# Nanobody variants against a DUF1934 protein

Target, a DUF1934 domain-containing protein from Oscillospiraceae: MNCLITIHDMHLTDGRPERSEMITNAYIEGSAGHYTVRYNEPSDEMKGCRTCISVTGGCCVEITREGAYNTVMKIEKGRRNICCYSTPVGNFMMGISGYMVASEFKAGRLIKLEFAYELDAEGTLLSKNRIRITAEKNIL

Starting nanobody, numbered sequentially along the chain: QLQLVESGGGLVQAGGSMRLSCAASGTISNAPWGWHRQAPGKQRELVAKILLDITDADDSVKGRFTISRDNTKNTVYLQMNSLKVEDTAVYYCAAIRVSGYGKTYWGQGTQVTVSS

Computed backbone of the complex, before any changes:
Amino acid sequence: MNCLITIHDMHLTDGRPERSEMITNAYIEGSAGHYTVRYNEPSDEMKGCRTCISVTGGCCVEITREGAYNTVMKIEKGRRNICCYSTPVGNFMMGISGYMVASEFKAGRLIKLEFAYELDAEGTLLSKNRIRITAEKNIL
Amino acid sequence: QLQLVESGGGLVQAGGSMRLSCAASGTISNAPWGWHRQAPGKQRELVAKILLDITDADDSVKGRFTISRDNTKNTVYLQMNSLKVEDTAVYYCAAIRVSGYGKTYWGQGTQVTVSS
């Protein structure tokens, strides 16, 4: 199902909060037990990259970015997962510690997905992140 | 919006040394940083990168180029020793504000010209 999604990013790096918002077309498919959100990255820096957000059991979020920069991030509440974080300045091994996932998916539609995690390198905190994704009801 | 400004480029003789600086307009202390270069007619290539105290450099410059940072000045440096003519390029610094998607900030570049 094609729809318009709004992605709210809230980041805390070195005690400094930053917020950003992105609105993009996405393809959403699946059920409350497992769904995916697919979209093309709109920024010039990520041109040609595609992102798939996979949500399983309402509690495990896997973000796959493919293209010029390839990254797989797995966010699970209460667990730390390792990720090879691919960037224009190279690949870096990072830890991802999830501490919140809230998913509201009803009647084949995404209402809200919210999740929070920390990124670290060898135990040193890099950022604290909170992501909220909302989808508009079917465009009529 | 974070801005990166390179400085320190110019003309140098082969065998010489030069230090590039890249200053950020705001705090970015625990971010990945990198230096890239683009020689005439070639693709932009990563030269060196740093995250915290972990550094790496491209094989072509390893042992000659050293990346370092000074978080109190929001600045990253590239010390270039034993310069060769093939090191001639525009050098760009970059930094990543690490988040779910990451955001890359690029400087405008500084020319390094190595003469024989």

All structures and binding outcomes here were computational predictions, not measurements.

## 1. p.Trp33Met and p.Tyr105Asn

The modeled complex suggested that p.Trp33Met with p.Tyr105Asn left binding about the same as in the starting design, which remained the parent. In CDR1, either side chain at position 33 only grazed target Val89, and CDR3 position 105 had no steady contact before or after. Neither aromatic ring seemed essential.

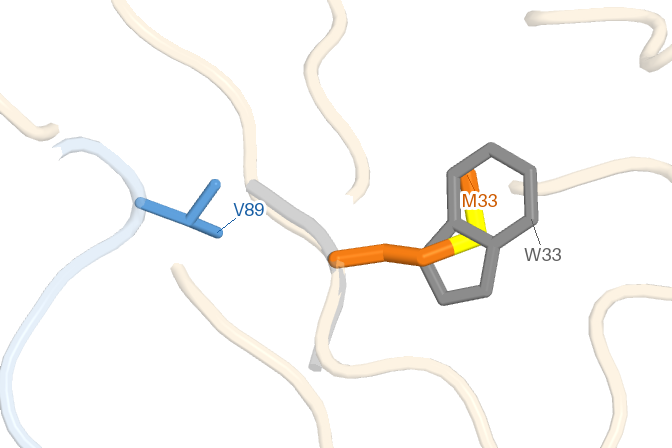
The p.Trp33Met replacement beside target Val89, with the old side chain gray, the new one orange and the target blue. Only one of the repeated predictions is pictured each time, with dashes for its possible hydrogen bonds; some don't hold up in repeat predictions, and the text doesn't count them.

## 2. p.Pro32Met and p.Val98Leu

With p.Pro32Met and p.Val98Leu, the nanobody was predicted to bind worse than the parent. In CDR1, Met32 reached beyond target Phe92 to Tyr85, Thr87 and Val89. In CDR3, Leu98 gained target Leu126 but lost Leu119 and the backbone hydrogen bond to Ser127. The larger side chains may have crowded each other near target Tyr85.

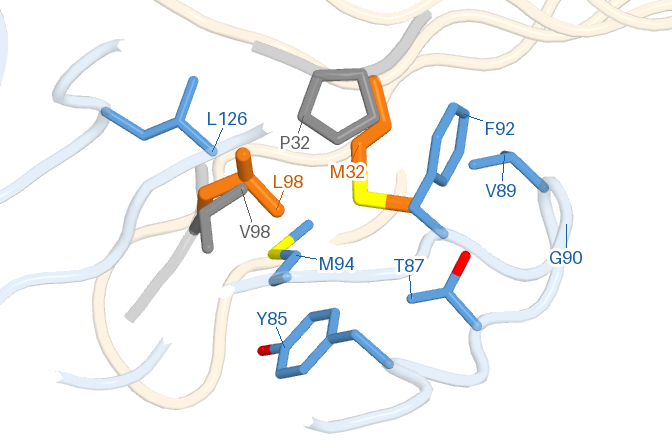
The p.Pro32Met and p.Val98Leu replacements among target Tyr85, Thr87, Val89, Phe92, Met94 and Leu126.

## 3. p.Ser29Gly

In the p.Ser29Gly variant, predicted binding was about as strong as in the parent. This CDR1 position lost its hydrogen bonds to target Asp14, which suggested that they contributed little. The parent was kept.

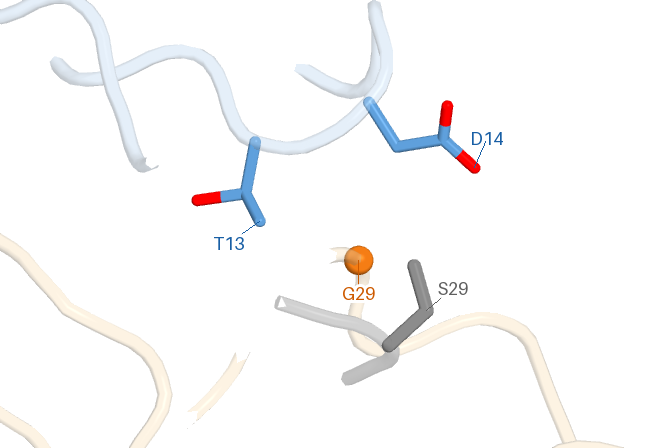
The p.Ser29Gly replacement near target Thr13 and Asp14.

## 4. p.Ile50Met

Computed binding for p.Ile50Met was essentially unaltered, and the replacement was not retained. Both hydrophobic side chains at this CDR2 position merely brushed target Phe92.

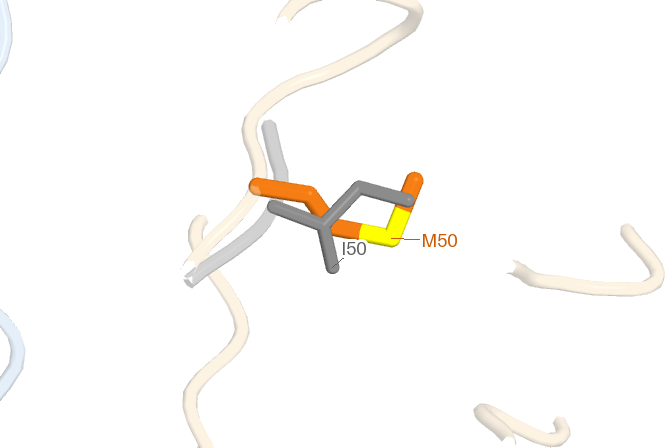
The p.Ile50Met replacement, with no target residue close enough to draw.

## 5. p.Ser99Gly and p.Tyr105Gly

In the presence of p.Ser99Gly and p.Tyr105Gly, modeled binding appeared diminished. Binder Ser99 had rested against target His11 and made a backbone hydrogen bond to Tyr85, whereas Gly99 made only faint contacts. Binder Val98 also lost its bond to target Ser127. Position 105 still had no steady contact, but two new glycines may have made CDR3 too flexible.

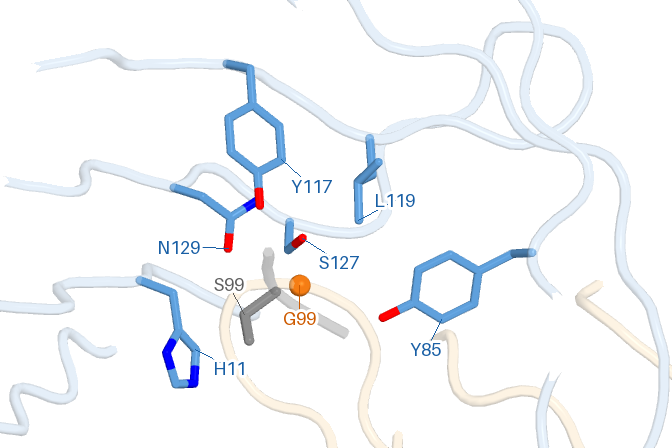
The p.Ser99Gly replacement with target His11, Tyr85, Tyr117 and Ser127.

## 6. p.Leu51Met

Relative to the parent, p.Leu51Met was predicted to be highly detrimental to binding. In CDR2, Leu51 had nestled among target Phe92, Ala121 and Leu126, and methionine exchanged Leu126 for Met94. Branched leucine probably fitted this hydrophobic patch better than a flexible, linear chain.

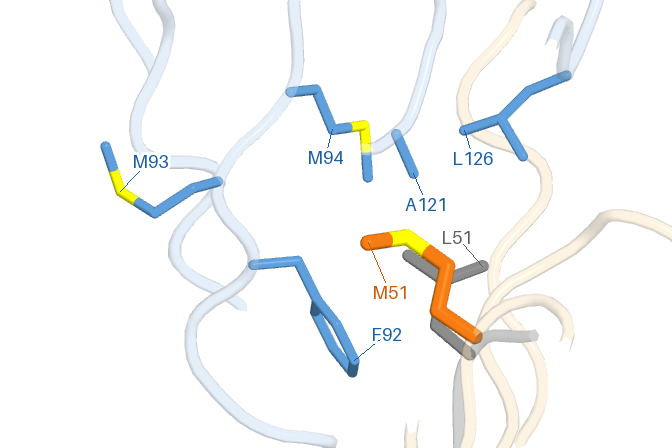
The p.Leu51Met replacement among target Phe92, Met94, Ala121 and Leu126.

## 7. p.Ser99Gly

The modeled complex suggested that p.Ser99Gly alone tightened binding, and this variant became the parent. The Gly99 backbone hydrogen-bonded to target His11 as well as Tyr85. Binder Tyr101 gained contacts with target Ile7 and Met22 and a backbone bond to Asp9, perhaps because glycine let the loop settle differently. This implicated p.Tyr105Gly in the weaker prediction for variant 5.

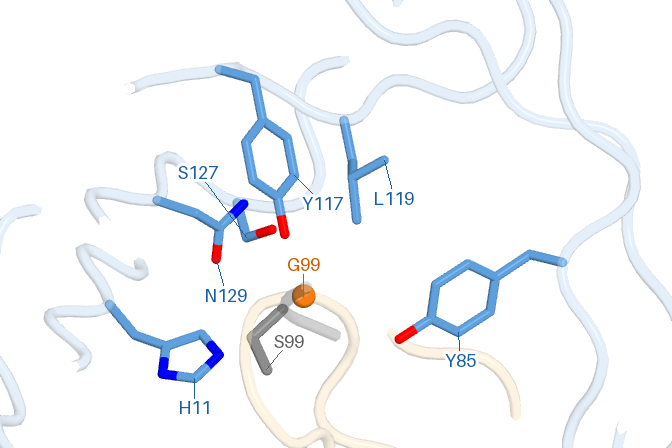
The p.Ser99Gly replacement with target His11, Tyr85, Leu119 and Asn129.

## 8. p.Gly102Phe

With p.Gly102Phe, the nanobody was expected to bind worse than the new parent. In CDR3, Gly102 had skimmed target Glu45 and Tyr85, while the ring pressed against Tyr85 and Thr87. Binder Val98 lost target Tyr85, and binder Gly99 lost its bond to target His11, so the ring may have displaced its neighbors in this parent.

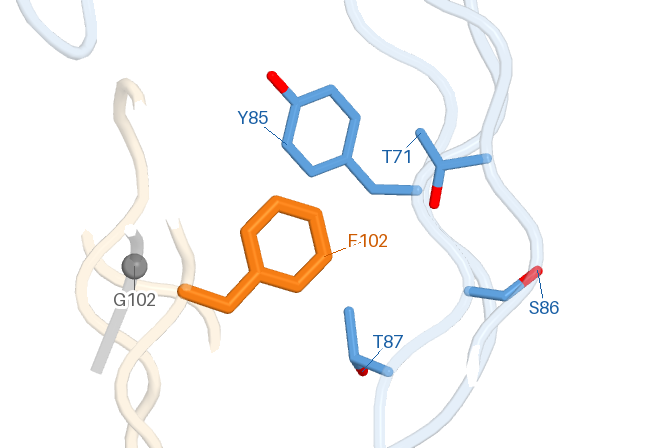
The p.Gly102Phe replacement beside target Thr71, Tyr85, Ser86 and Thr87.

## 9. p.Gly100Asn and p.Tyr101Arg

In the variant with p.Gly100Asn and p.Tyr101Arg, predicted binding was stronger, and both CDR3 replacements were carried forward. Asn100 kept the backbone bonds to target Tyr117 and Asn129, added hydrogen bonds to Asp9 and Arg65, and touched Ile131. Binder Arg101 stayed against target Met22 and bonded to Ser20, giving up Ile7 and Asp9. Polar side chains plausibly suited this partly charged surface, though neither replacement was tested alone.

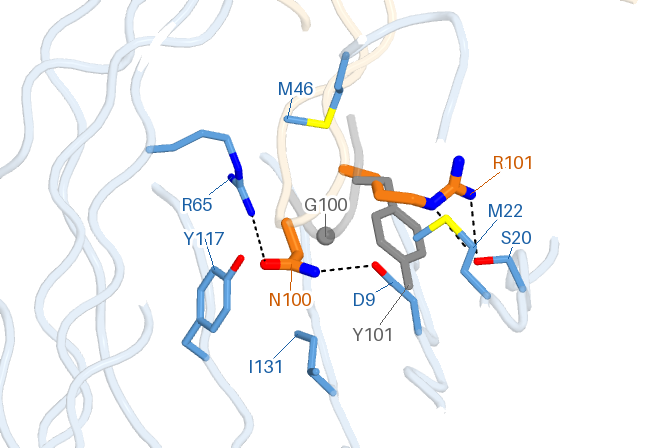
The p.Gly100Asn and p.Tyr101Arg replacements with target Asp9, Ser20, Met22, Arg65, Tyr117 and Ile131.

## 10. p.Asn30Lys and p.Val98Ile

Computed binding for p.Asn30Lys with p.Val98Ile was far weaker than the parent's. In CDR1, Lys30 preserved the contacts with target Leu125 and Leu126 and added a salt bridge to Asp14. Binder Ile98, however, lost target Tyr85, Leu126 and the backbone bond to Ser127. Poorer seating of CDR3 was one possible cause, but the lysine could also have contributed.

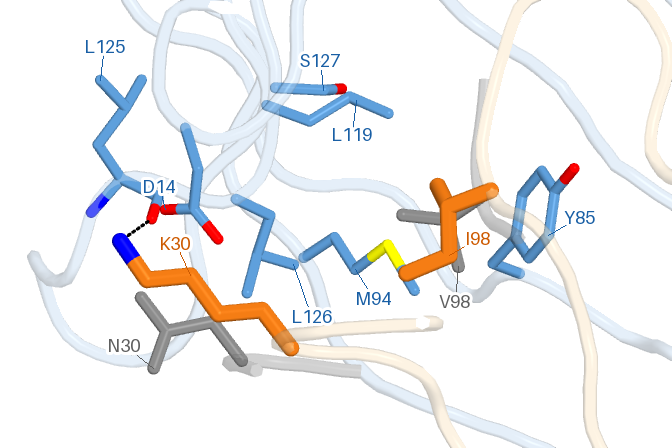
The p.Asn30Lys and p.Val98Ile replacements with target Asp14, Tyr85, Leu125, Leu126 and Ser127.

## 11. p.Lys49Ser and p.Ile96Leu

In the presence of p.Lys49Ser and p.Ile96Leu, predicted binding appeared reduced. In CDR2, the short Ser49 still met target Phe92 but lacked lysine's hydrogen bond to the Asn91 backbone. In CDR3, Leu96 added target Tyr69 and Tyr85 to the existing Thr87 and Val89 contacts. Either the missing bond or the altered branching could have been responsible.

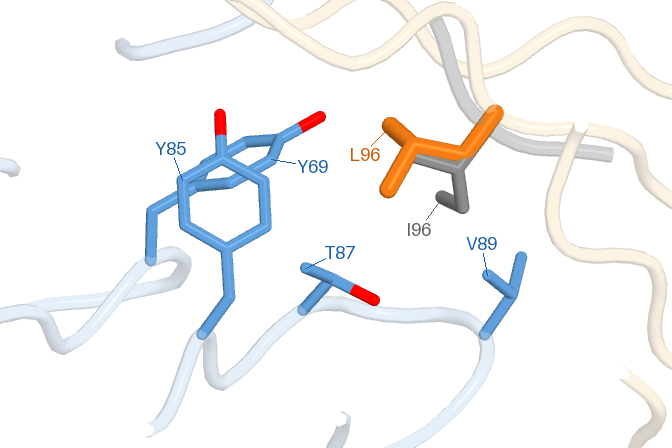
The p.Ile96Leu replacement among target Tyr69, Tyr85, Thr87 and Val89.

## 12. p.Val98Ile and p.Gly102Phe

Together, p.Val98Ile and p.Gly102Phe were predicted to be roughly neutral for binding, so the parent stayed. Binder Ile98 again lost target Leu126 and the Ser127 bond, while binder Phe102 lay against target Met46, Arg65, Tyr69, Thr71 and Tyr85. A gain at one position may have offset a loss at the other.

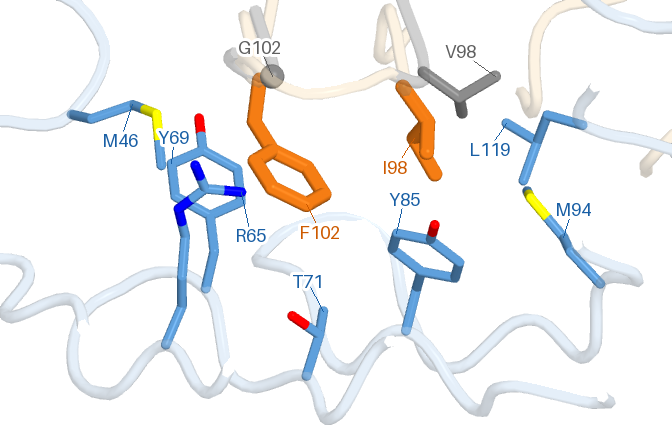
The p.Val98Ile and p.Gly102Phe replacements with target Met46, Arg65, Tyr69, Tyr85, Met94 and Leu119.

## 13. p.Ile96Val and p.Gly102Phe

The modeled complex suggested that p.Ile96Val with p.Gly102Phe tightened binding, making this the new parent. The smaller Val96 retained target Thr87 and Val89. Binder Phe102 turned glycine's glancing contacts with target Glu45, Met46, Tyr69 and Tyr85 into close packing and also reached Pro88. Valine may have left room for the ring. However, it was never tested alone, and binder positions 100 and 101 had also changed since variant 8.

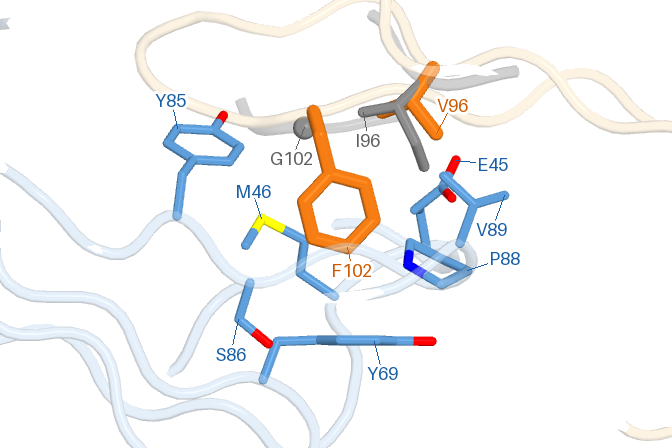
The p.Ile96Val and p.Gly102Phe replacements with target Glu45, Met46, Tyr69, Tyr85, Pro88 and Val89.

## 14. p.Thr104Asp

With p.Thr104Asp, the nanobody was predicted to bind worse than the parent. This CDR3 residue stayed against target Pro88, but its hydrogen bonds moved from Glu45 to Tyr69. Repulsion between the new carboxylate and target Glu45 was a plausible reason.

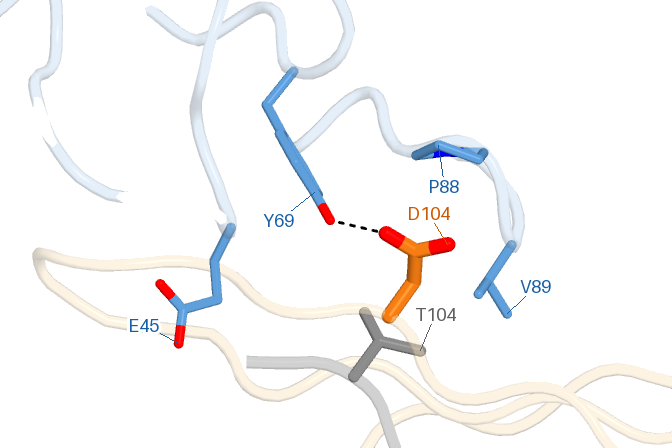
The p.Thr104Asp replacement near target Glu45, Tyr69, Pro88 and Val89.

## 15. p.Pro32Phe and p.Gly99Asn

In the variant with p.Pro32Phe and p.Gly99Asn, modeled binding was far weaker than in the parent. Binder Phe32 extended past target Phe92 to Tyr85, Thr87 and Met94. Binder Asn99 leaned on target His11 but lost the backbone bond to Tyr85. As in variant 2, enlarging position 32 accompanied a decline, though added bulk at either site could have disturbed the loops.

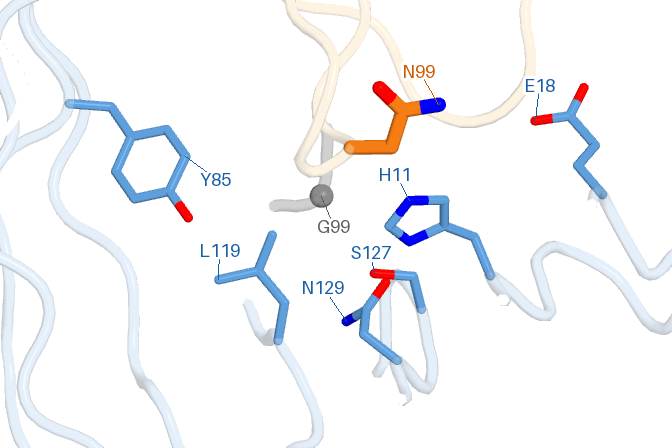
The p.Gly99Asn replacement with target His11, Glu18, Tyr85 and Ser127.

## 16. p.Ser29Met and p.Ile50Val

Computed binding for p.Ser29Met with p.Ile50Val was about unchanged, and neither was kept. Before and after, binder position 29 only grazed target Asp14, as position 50 did target Phe92. Both again looked peripheral.

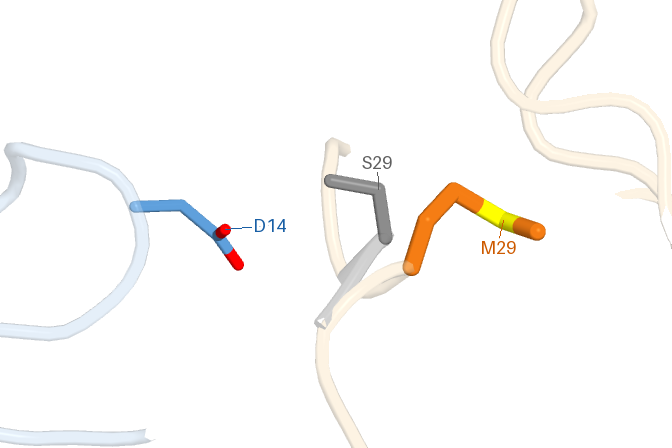
The p.Ser29Met replacement beside target Asp14.

## The best design and what the predictions favored

Variant 13 was the best overall, with far better predicted binding than the starting nanobody. It carried p.Ile96Val, p.Ser99Gly, p.Gly100Asn, p.Tyr101Arg and p.Gly102Phe, all in CDR3.

Final sequence: QLQLVESGGGLVQAGGSMRLSCAASGTISNAPWGWHRQAPGKQRELVAKILLDITDADDSVKGRFTISRDNTKNTVYLQMNSLKVEDTAVYYCAAVRVGNRFKTYWGQGTQVTVSS

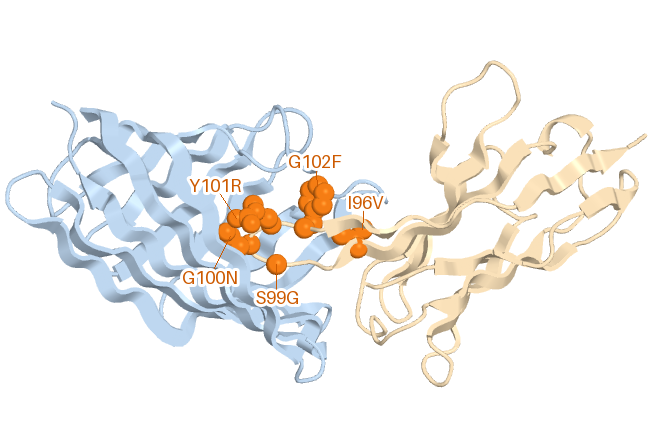
The whole final complex, with the target pale blue, the binder pale orange and side chains that differ from the start as orange spheres.

The predictions favored closely fitting hydrophobic side chains on the binder: Leu51 against target Phe92, Ala121 and Leu126, and Val98 against target Tyr85, Met94 and Leu119. Binder Phe102 was favored near target Met46 and Tyr69, but only in the design that also had Val96, Asn100 and Arg101.

For polar contacts, they favored glycine at binder position 99, with its backbone bonded to target Tyr85, followed by the Asn100 and Arg101 pair facing target Arg65, Tyr117 and Met22. The best design also kept neutral Thr104 bonded to target Glu45, and the long Lys49 reaching the backbone of target Asn91.

The predictions argued against methionine at binder position 51, aspartate at 104 and, alongside Gly99, glycine at 105. Larger residues at 32, 98 and 99 looked unpromising, though that evidence came largely from paired replacements. Positions 29 and 50 tolerated change without benefit. Overall, extra contacts often failed to improve predicted binding when existing packing or backbone hydrogen bonds were lost.